# Nanobody design against the putative HNH nuclease YajD

Target, YajD from Lactobacillaceae (possibly a single domain): MSYHSKHRQQVHECGEPLCHAIVPISERYCAKHQSQHEAEWQAKKDAYHKSKLARAIKAQQAKQYDQTERDPESVAFYHSKQWQAVRDYVYARDLATCQSCGNVVQDRKIIDHIIPRRLCSPQEALDSANLWTLCYRCHYRKTKLEQIISQQPSGDNKLKHLGKKWWTKVLKEKKQ

Starting nanobody (VHH): EVQLVESGGGLVQAGGSLRLSCVASGITVSTSLLAWYRQPPGNERDWVATIFGSRIGYADSVKGRFTVSRDNAKNTLYLQMNSLEPEDTATYYCWDLLRNIWGQGTLVTVSS

Folding the sequences together gives this model.
């Protein structure tokens, strides 16, 4: 029986699990799976680029708001190196996880003052014991409740005494 | 420049085990906020686990089966996956959350 195939060509199976296609040893994947991996990589890059662009747009909008609407002291605080360092520490301490609902917070670091910053001394505003990571929804809900409480008689004094445990319970129980 | 490179993916039968590696350069694994994510075919990425310092958090779907660990001398993050199920089939990614850098991923396929 004569041997018609090329001799000594080294081959192996496609590197994709459950695929048995035979490819030259120089190739990691068969044509189908190479195309899939390239497409997945491109989609990952596109998603990352879209996320980066979205963050840049939000940052520009926040900058414009800070320059026209916001108190200059607050702008300086949130752009300070001291704030950014404690913000990143708290985000890492909390494992990038909303301390109220347990959801991962990956698009934007939202670090909330348990006692609102406007009621804090400069030292308290940077105290990690008064800081926690919240998702957008829980932060929005807390902000709305803070406004309601603040409008009551002695509301700001009440806010100074509402701790992490109280807020965690209140924010979780508001699921309807 | 920061780079994360995942490896160790492959085909495994249900009930089997596999260990994934994420080799880091440009950062120190022991002091970084790192996570494992996975993307099942045709689905969105799912959080698997996050580690910072001595703190580790796991998704409910993997608790008790998956373990995150580090080798500081090799600057490498590991994901030990035990009792694998077909639903664990996905591309697994290592991610530096503070720097928003992730690797190209490693495919895990669990056959029934």
């Amino acid at each position: 029986m004569s041997y018609h195939s090329k001799h000594r060509q080294q081959v192996h199976e496609c590197g994709e699990p459950l695929c048995h296609a035979i490819v030259p040893i120089s190739e990691r994947y068969c044509a189908k799976h190479q195309s899939q991996h390239e497409a997945e990589w491109q989609a990952k890059k596109d998603a990352y680029h879209k996320s980066k662009l979205a963050r840049a747009i939000k940052a520009q909008q926040a900058k414009q708001y800070d320059q026209t609407e916001r108190d200059p002291e607050s702008v300086a605080f949130y752009h300070s190196k001291q704030w950014q360092a404690v913000r990143d520490y708290v985000y890492a301490r909390d494992l990038a996880t909303c301390q109220s609902c347990g959801n991962v917070v990956q698009d934007r670091k939202i670090i909330d003052h348990i006692i609102p910053r406007r009621l804090c001394s400069p030292q308290e505003a940077l105290d990690s014991a008064n800081l926690w990571t919240l998702c957008y929804r829980c932060h929005y809900r807390k902000t709305k409740l803070e406004q309601i409480i603040s409008q009551q008689p002695s509301g700001d004094n009440k806010l100074k005494h509402l701790g992490k445990k109280w807020w965690t319970k209140v924010l979780k129980e508001k699921k309807q | 420049e920061v780079q994360l490179v995942e490896s160790g993916g492959g085909l495994v039968q249900a009930g089997g085990s596999l260990r994934l590696s994420c080799v880091a350069s440009g950062i120190t694994v022991s002091t970084s906020l790192l996570a494992w994510y996975r993307q099942p075919p045709g689905n969105e990425r799912d959080w698997v686990a996050t580690i910072f310092g001595s703190r580790i958090g796991y998704a409910d779907s993997v608790k008790g089966r998956f373990t995150v660990s580090r080798d500081n001398a090799k600057n490498t993050l590991y994901l030990q996956m035990n009792s694998l199920e077909p639903e664990d089939t996905a591309t697994y990614y290592c991610w530096d959350l503070l720097r928003n850098i992730w690797g190209q991923g490693t495919l895990v396929t669990v056959s029934s």

Numbering is sequential along each chain and does not follow an antibody scheme. All poses and binding outcomes here come from computation, and none has been measured.

The site combines a helical stretch of the target (D88, Y91, A92, R93) with nearby loop residues, including L95, V104 and Q106. Along the helix, binder L33 in CDR1 lies against Y91 and A92, and F52 in CDR2 against A92 and R93. In CDR3, L97 meets Y91, while L98 meets D88 and Y91. On the loop side, binder T50 and R55 in CDR2 touch target L95, and framework W47 rests on V104. Target Q106 contacts binder W95 in CDR3 and forms a hydrogen bond with framework Y37.

Each candidate is built from and compared with the template, meaning the best design so far.

## 1. F52I and L98N

With F52I and L98N, the candidate ranks far worse and cannot be placed reliably on the target. It gives up an aromatic ring against target A92 and R93, and a leucine against D88 and Y91. Either loss of nonpolar surface could be responsible.

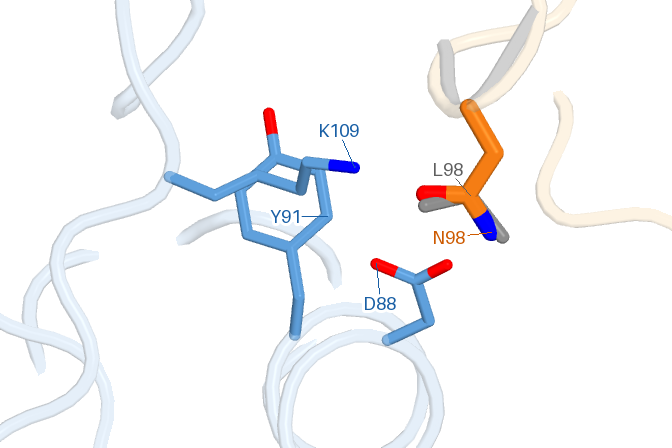
L98N near target D88, Y91 and K109, overlaid on the template pose, with the old side chain gray, the new one orange and target residues blue. The close-ups each come from a single predicted structure, whose polar contacts are dashed; the text counts only contacts that most of the models share.

## 2. L98S

L98S alone is predicted to be strongly deleterious, and no dependable pose emerges. Small, polar serine probably cannot cover target Y91 and D88 as leucine does. The starting design remains the template.

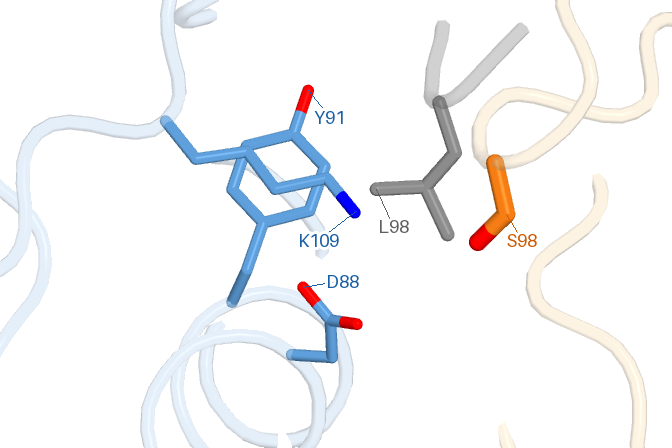
L98S with target D88, Y91 and K109.

## 3. L33A and L97R

Combining L33A with L97R makes predicted binding much weaker and leaves the pose uncertain. Both template leucines touch target Y91, and L33 also reaches A92. Alanine may leave a gap, while arginine may bring charge into a nonpolar contact.

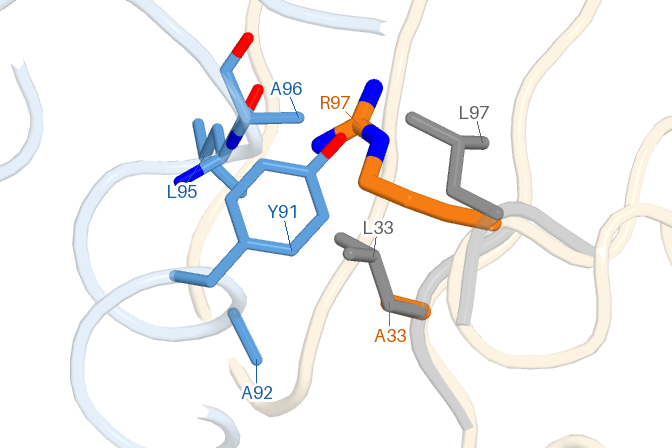
L33A and L97R on the template pose, with target Y91, A92, L95 and A96.

## 4. L33I and W95L

The predicted effect of L33I with W95L is strongly negative. Isoleucine changes the shape facing target Y91 and A92, and leucine replaces the broad ring against target Q106. Either could loosen the fit, but there is no trustworthy pose to examine.

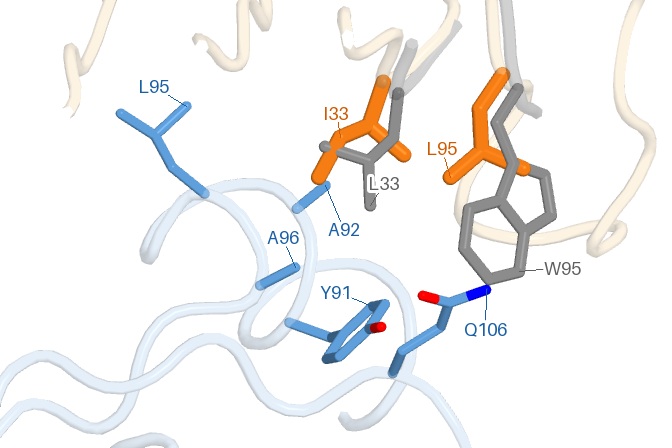
L33I and W95L with target Y91, A92, L95, A96 and Q106.

## 5. L33F and L98M

Together, L33F and L98M are predicted to destabilize the complex severely, and the binder has no settled placement. The side chains that faced target D88, Y91 and A92 remain hydrophobic, which suggests that shape also matters at one or both positions.

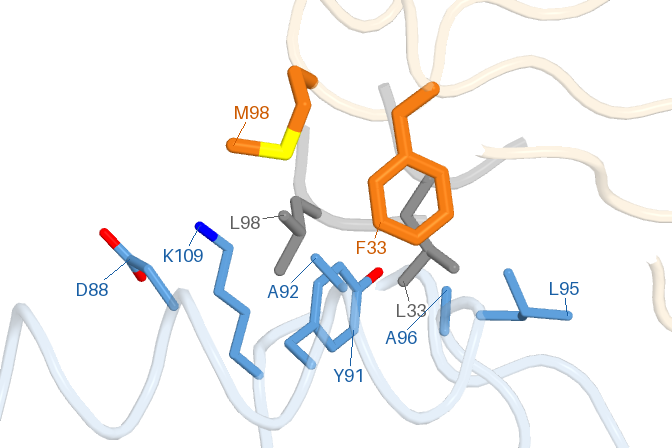
L33F and L98M with target D88, Y91, A92, L95, A96 and K109.

## 6. N100D

N100D is predicted to be neutral. The pose shifts, but neither asparagine nor aspartate at this CDR3 position keeps a consistent contact with the target, which may explain why the charge is tolerated. The substitution is not retained.

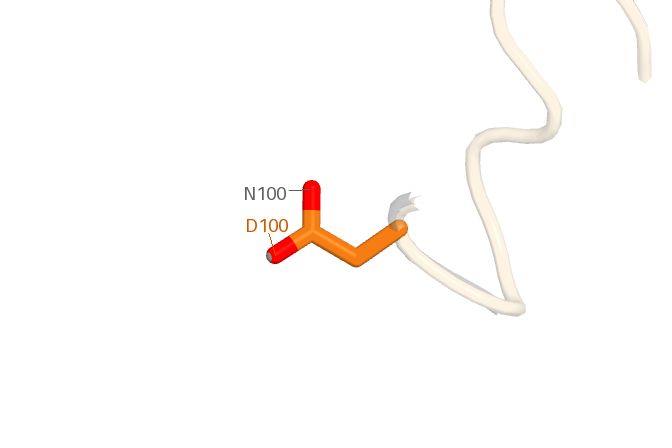
N100D with the template overlaid on the new pose and no target residue close enough to draw.

## 7. G57E

The G57E candidate ranks worse. In CDR2, glycine only grazes target L95, whereas glutamate lies against it. The pose shifts, and binder Q39 gains a contact with target W41. These added contacts do not explain the decline, though placing a carboxylate beside leucine may carry a cost. The template is unchanged.

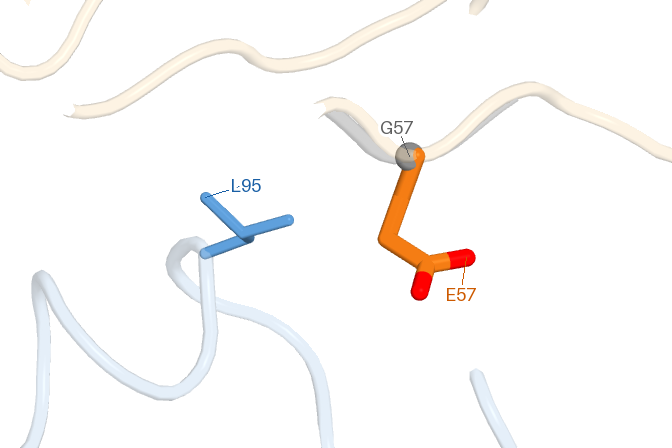
G57E beside target L95, with the template overlaid on the new pose.

## 8. R55S

R55S is predicted to be beneficial. Serine keeps the contact that arginine makes with target L95, while binder W95 loses its contact with target Q106, so the contacts offer no clear reason for the gain. A short, uncharged side chain may sit more easily beside this leucine than a long, charged one. This candidate becomes the template.

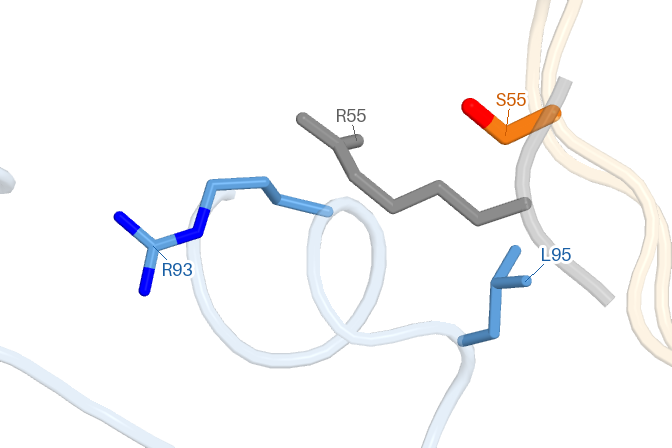
R55S with target R93 and L95.

## 9. L33A and F52W

Adding L33A and F52W gives a candidate that ranks far worse and lacks a convincing pose. In the template, both positions touch target A92, with Y91 beside binder L33 and R93 beside F52. Shrinking one side chain while enlarging the other may spoil their fit around the helix.

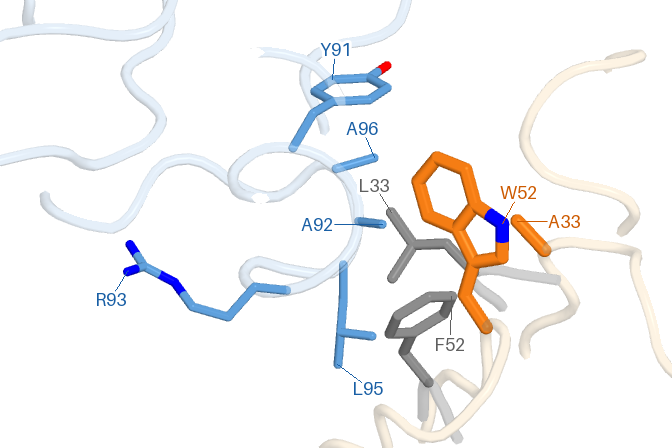
L33A and F52W with target Y91, A92, R93, L95 and A96.

## 10. F52Y and S55Y

With F52Y and S55Y, predicted binding is much weaker and the binding geometry is unresolved. The first adds a hydroxyl to the ring facing target A92 and R93, and the second puts bulk back beside target L95. Hydroxyl burial and crowding are both plausible causes.

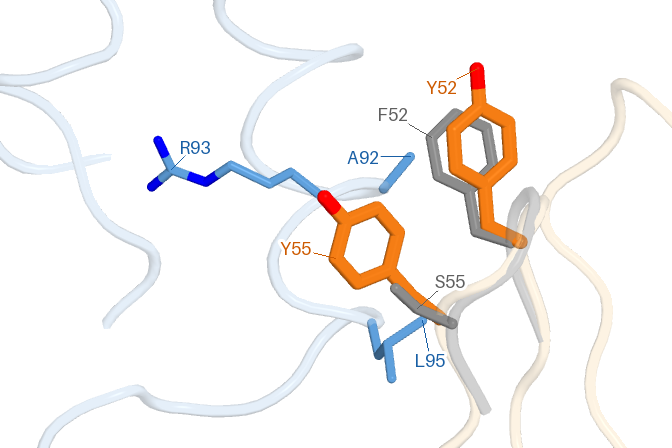
F52Y and S55Y on the template pose, with target A92, R93 and L95.

## 11. L97F and N100S

Together, L97F and N100S are predicted to stabilize the complex. In the current template, binder L97 only brushes target Y91 and A96. Phenylalanine rests against both and extends to V104 and Q106. The pose shifts, binder L33 gains target L95, and binder W95 regains Q106.

Position 100 has no persistent target contact before or after. The larger ring spanning helix and loop is therefore a plausible explanation, although neither substitution is tested alone. Both join R55S in the template.

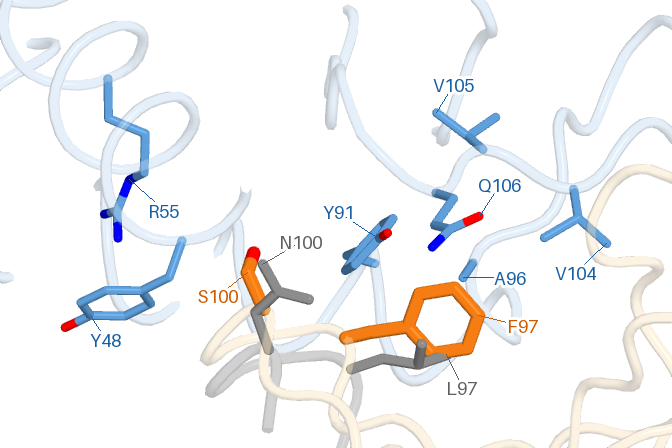
L97F and N100S with target Y48, R55, Y91, A96, V104, V105 and Q106.

## 12. L33I

On its own, L33I has a strongly negative predicted effect, with no reliable pose. Binder L33 now contacts target Y91, A92 and L95. Isoleucine has the same size but branches closer to the backbone, so this position appears sensitive to exact shape.

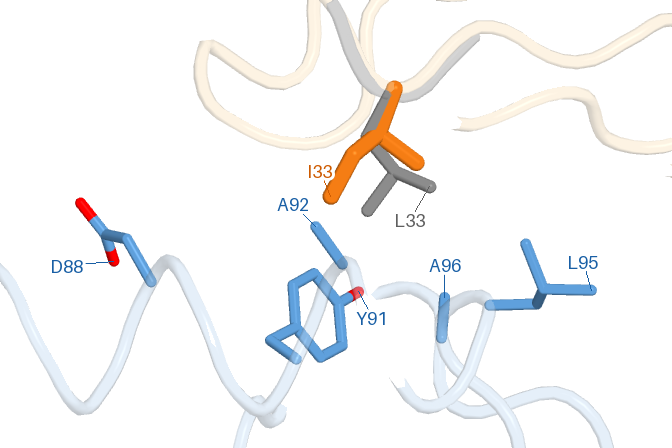
L33I on the template pose, with target D88, Y91, A92, L95 and A96.

## 13. T50S and F97H

The pair T50S and F97H ranks far worse. Serine preserves threonine's contact with target L95. Histidine keeps target Y91 and A96 but loses V104 and Q106. The smaller, more polar ring seems a poorer bridge across the site, though the missing methyl group at position 50 may also contribute.

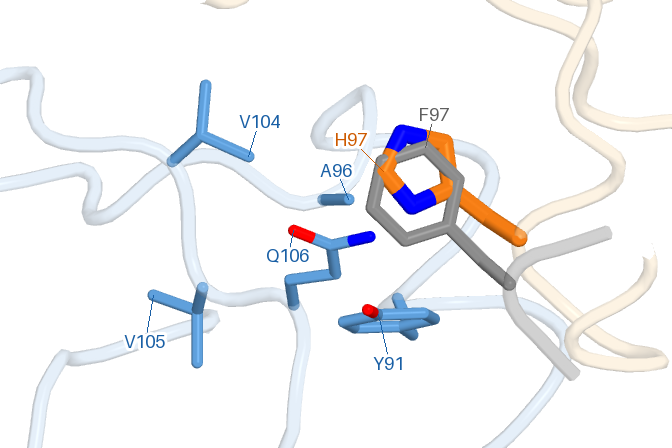
F97H with target Y91, A96, V104, V105 and Q106.

## 14. T50E

T50E is predicted to be highly deleterious, leaving the binder's position in doubt. Compact threonine sits against target L95, where a longer, charged glutamate probably fits poorly. The template keeps T50.

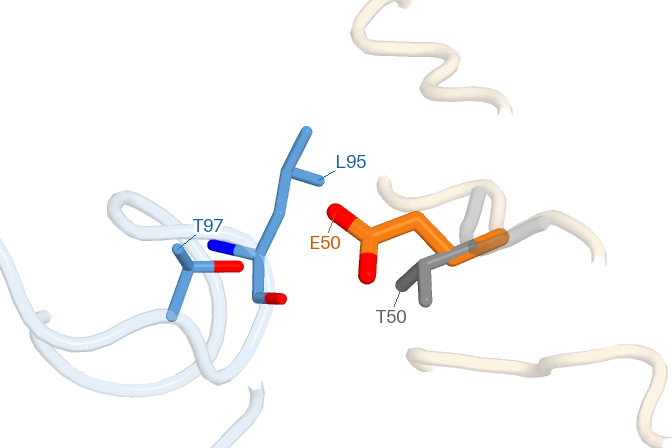
T50E on the template pose, with target L95 and T97.

## 15. F97E

F97E makes predicted binding far weaker, and no credible pose remains. Glutamate removes the ring that contacts target Y91, A96, V104 and Q106, and would probably bury a charge without a partner. The template keeps F97.

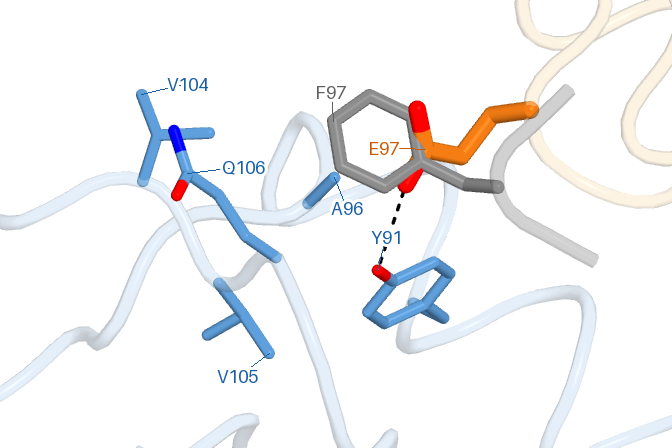
F97E with target Y91, A96, V104, V105 and Q106.

## Best design

The best design is candidate 11, carrying R55S, L97F and N100S. It ranks far better than the starting nanobody, and its interface is predicted with moderate confidence.

Sequence: EVQLVESGGGLVQAGGSLRLSCVASGITVSTSLLAWYRQPPGNERDWVATIFGSSIGYADSVKGRFTVSRDNAKNTLYLQMNSLEPEDTATYYCWDFLRSIWGQGTLVTVSS

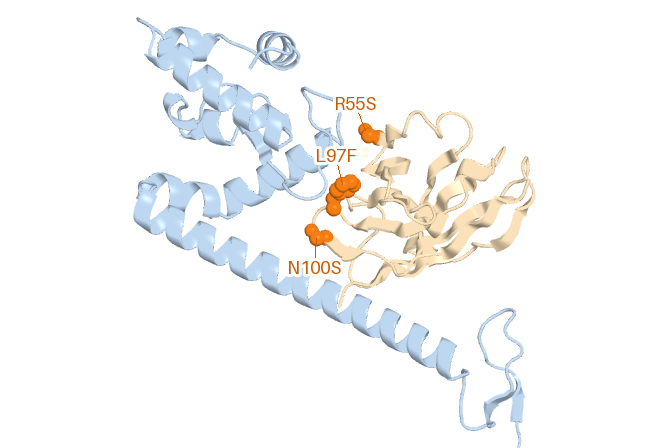
The final complex, with the target pale blue, the binder pale orange and the side chains from R55S, L97F and N100S as orange spheres.

## What the predictions favor

The predictions favor a closely fitted, mostly nonpolar surface around target Y91, A92 and L95. Leucine is preferred at binder positions 33 and 98, with the clearest evidence coming from the single substitutions L33I and L98S. At position 97, the best design uses phenylalanine to reach from target Y91 to V104 and Q106. Beside target L95, small uncharged binder residues fare best: T50, S55 and G57.

Binder F52 and W95 supply aromatic contacts that appear worth keeping, although both are changed only alongside other positions. Framework Y37 and W47 contact target Q106 and V104 respectively but are untested, while binder position 100 seems tolerant.

The predictions argue against glutamate at positions 50, 57 and 97, against a small polar residue at 98, and against treating hydrophobic side chains as interchangeable at 33.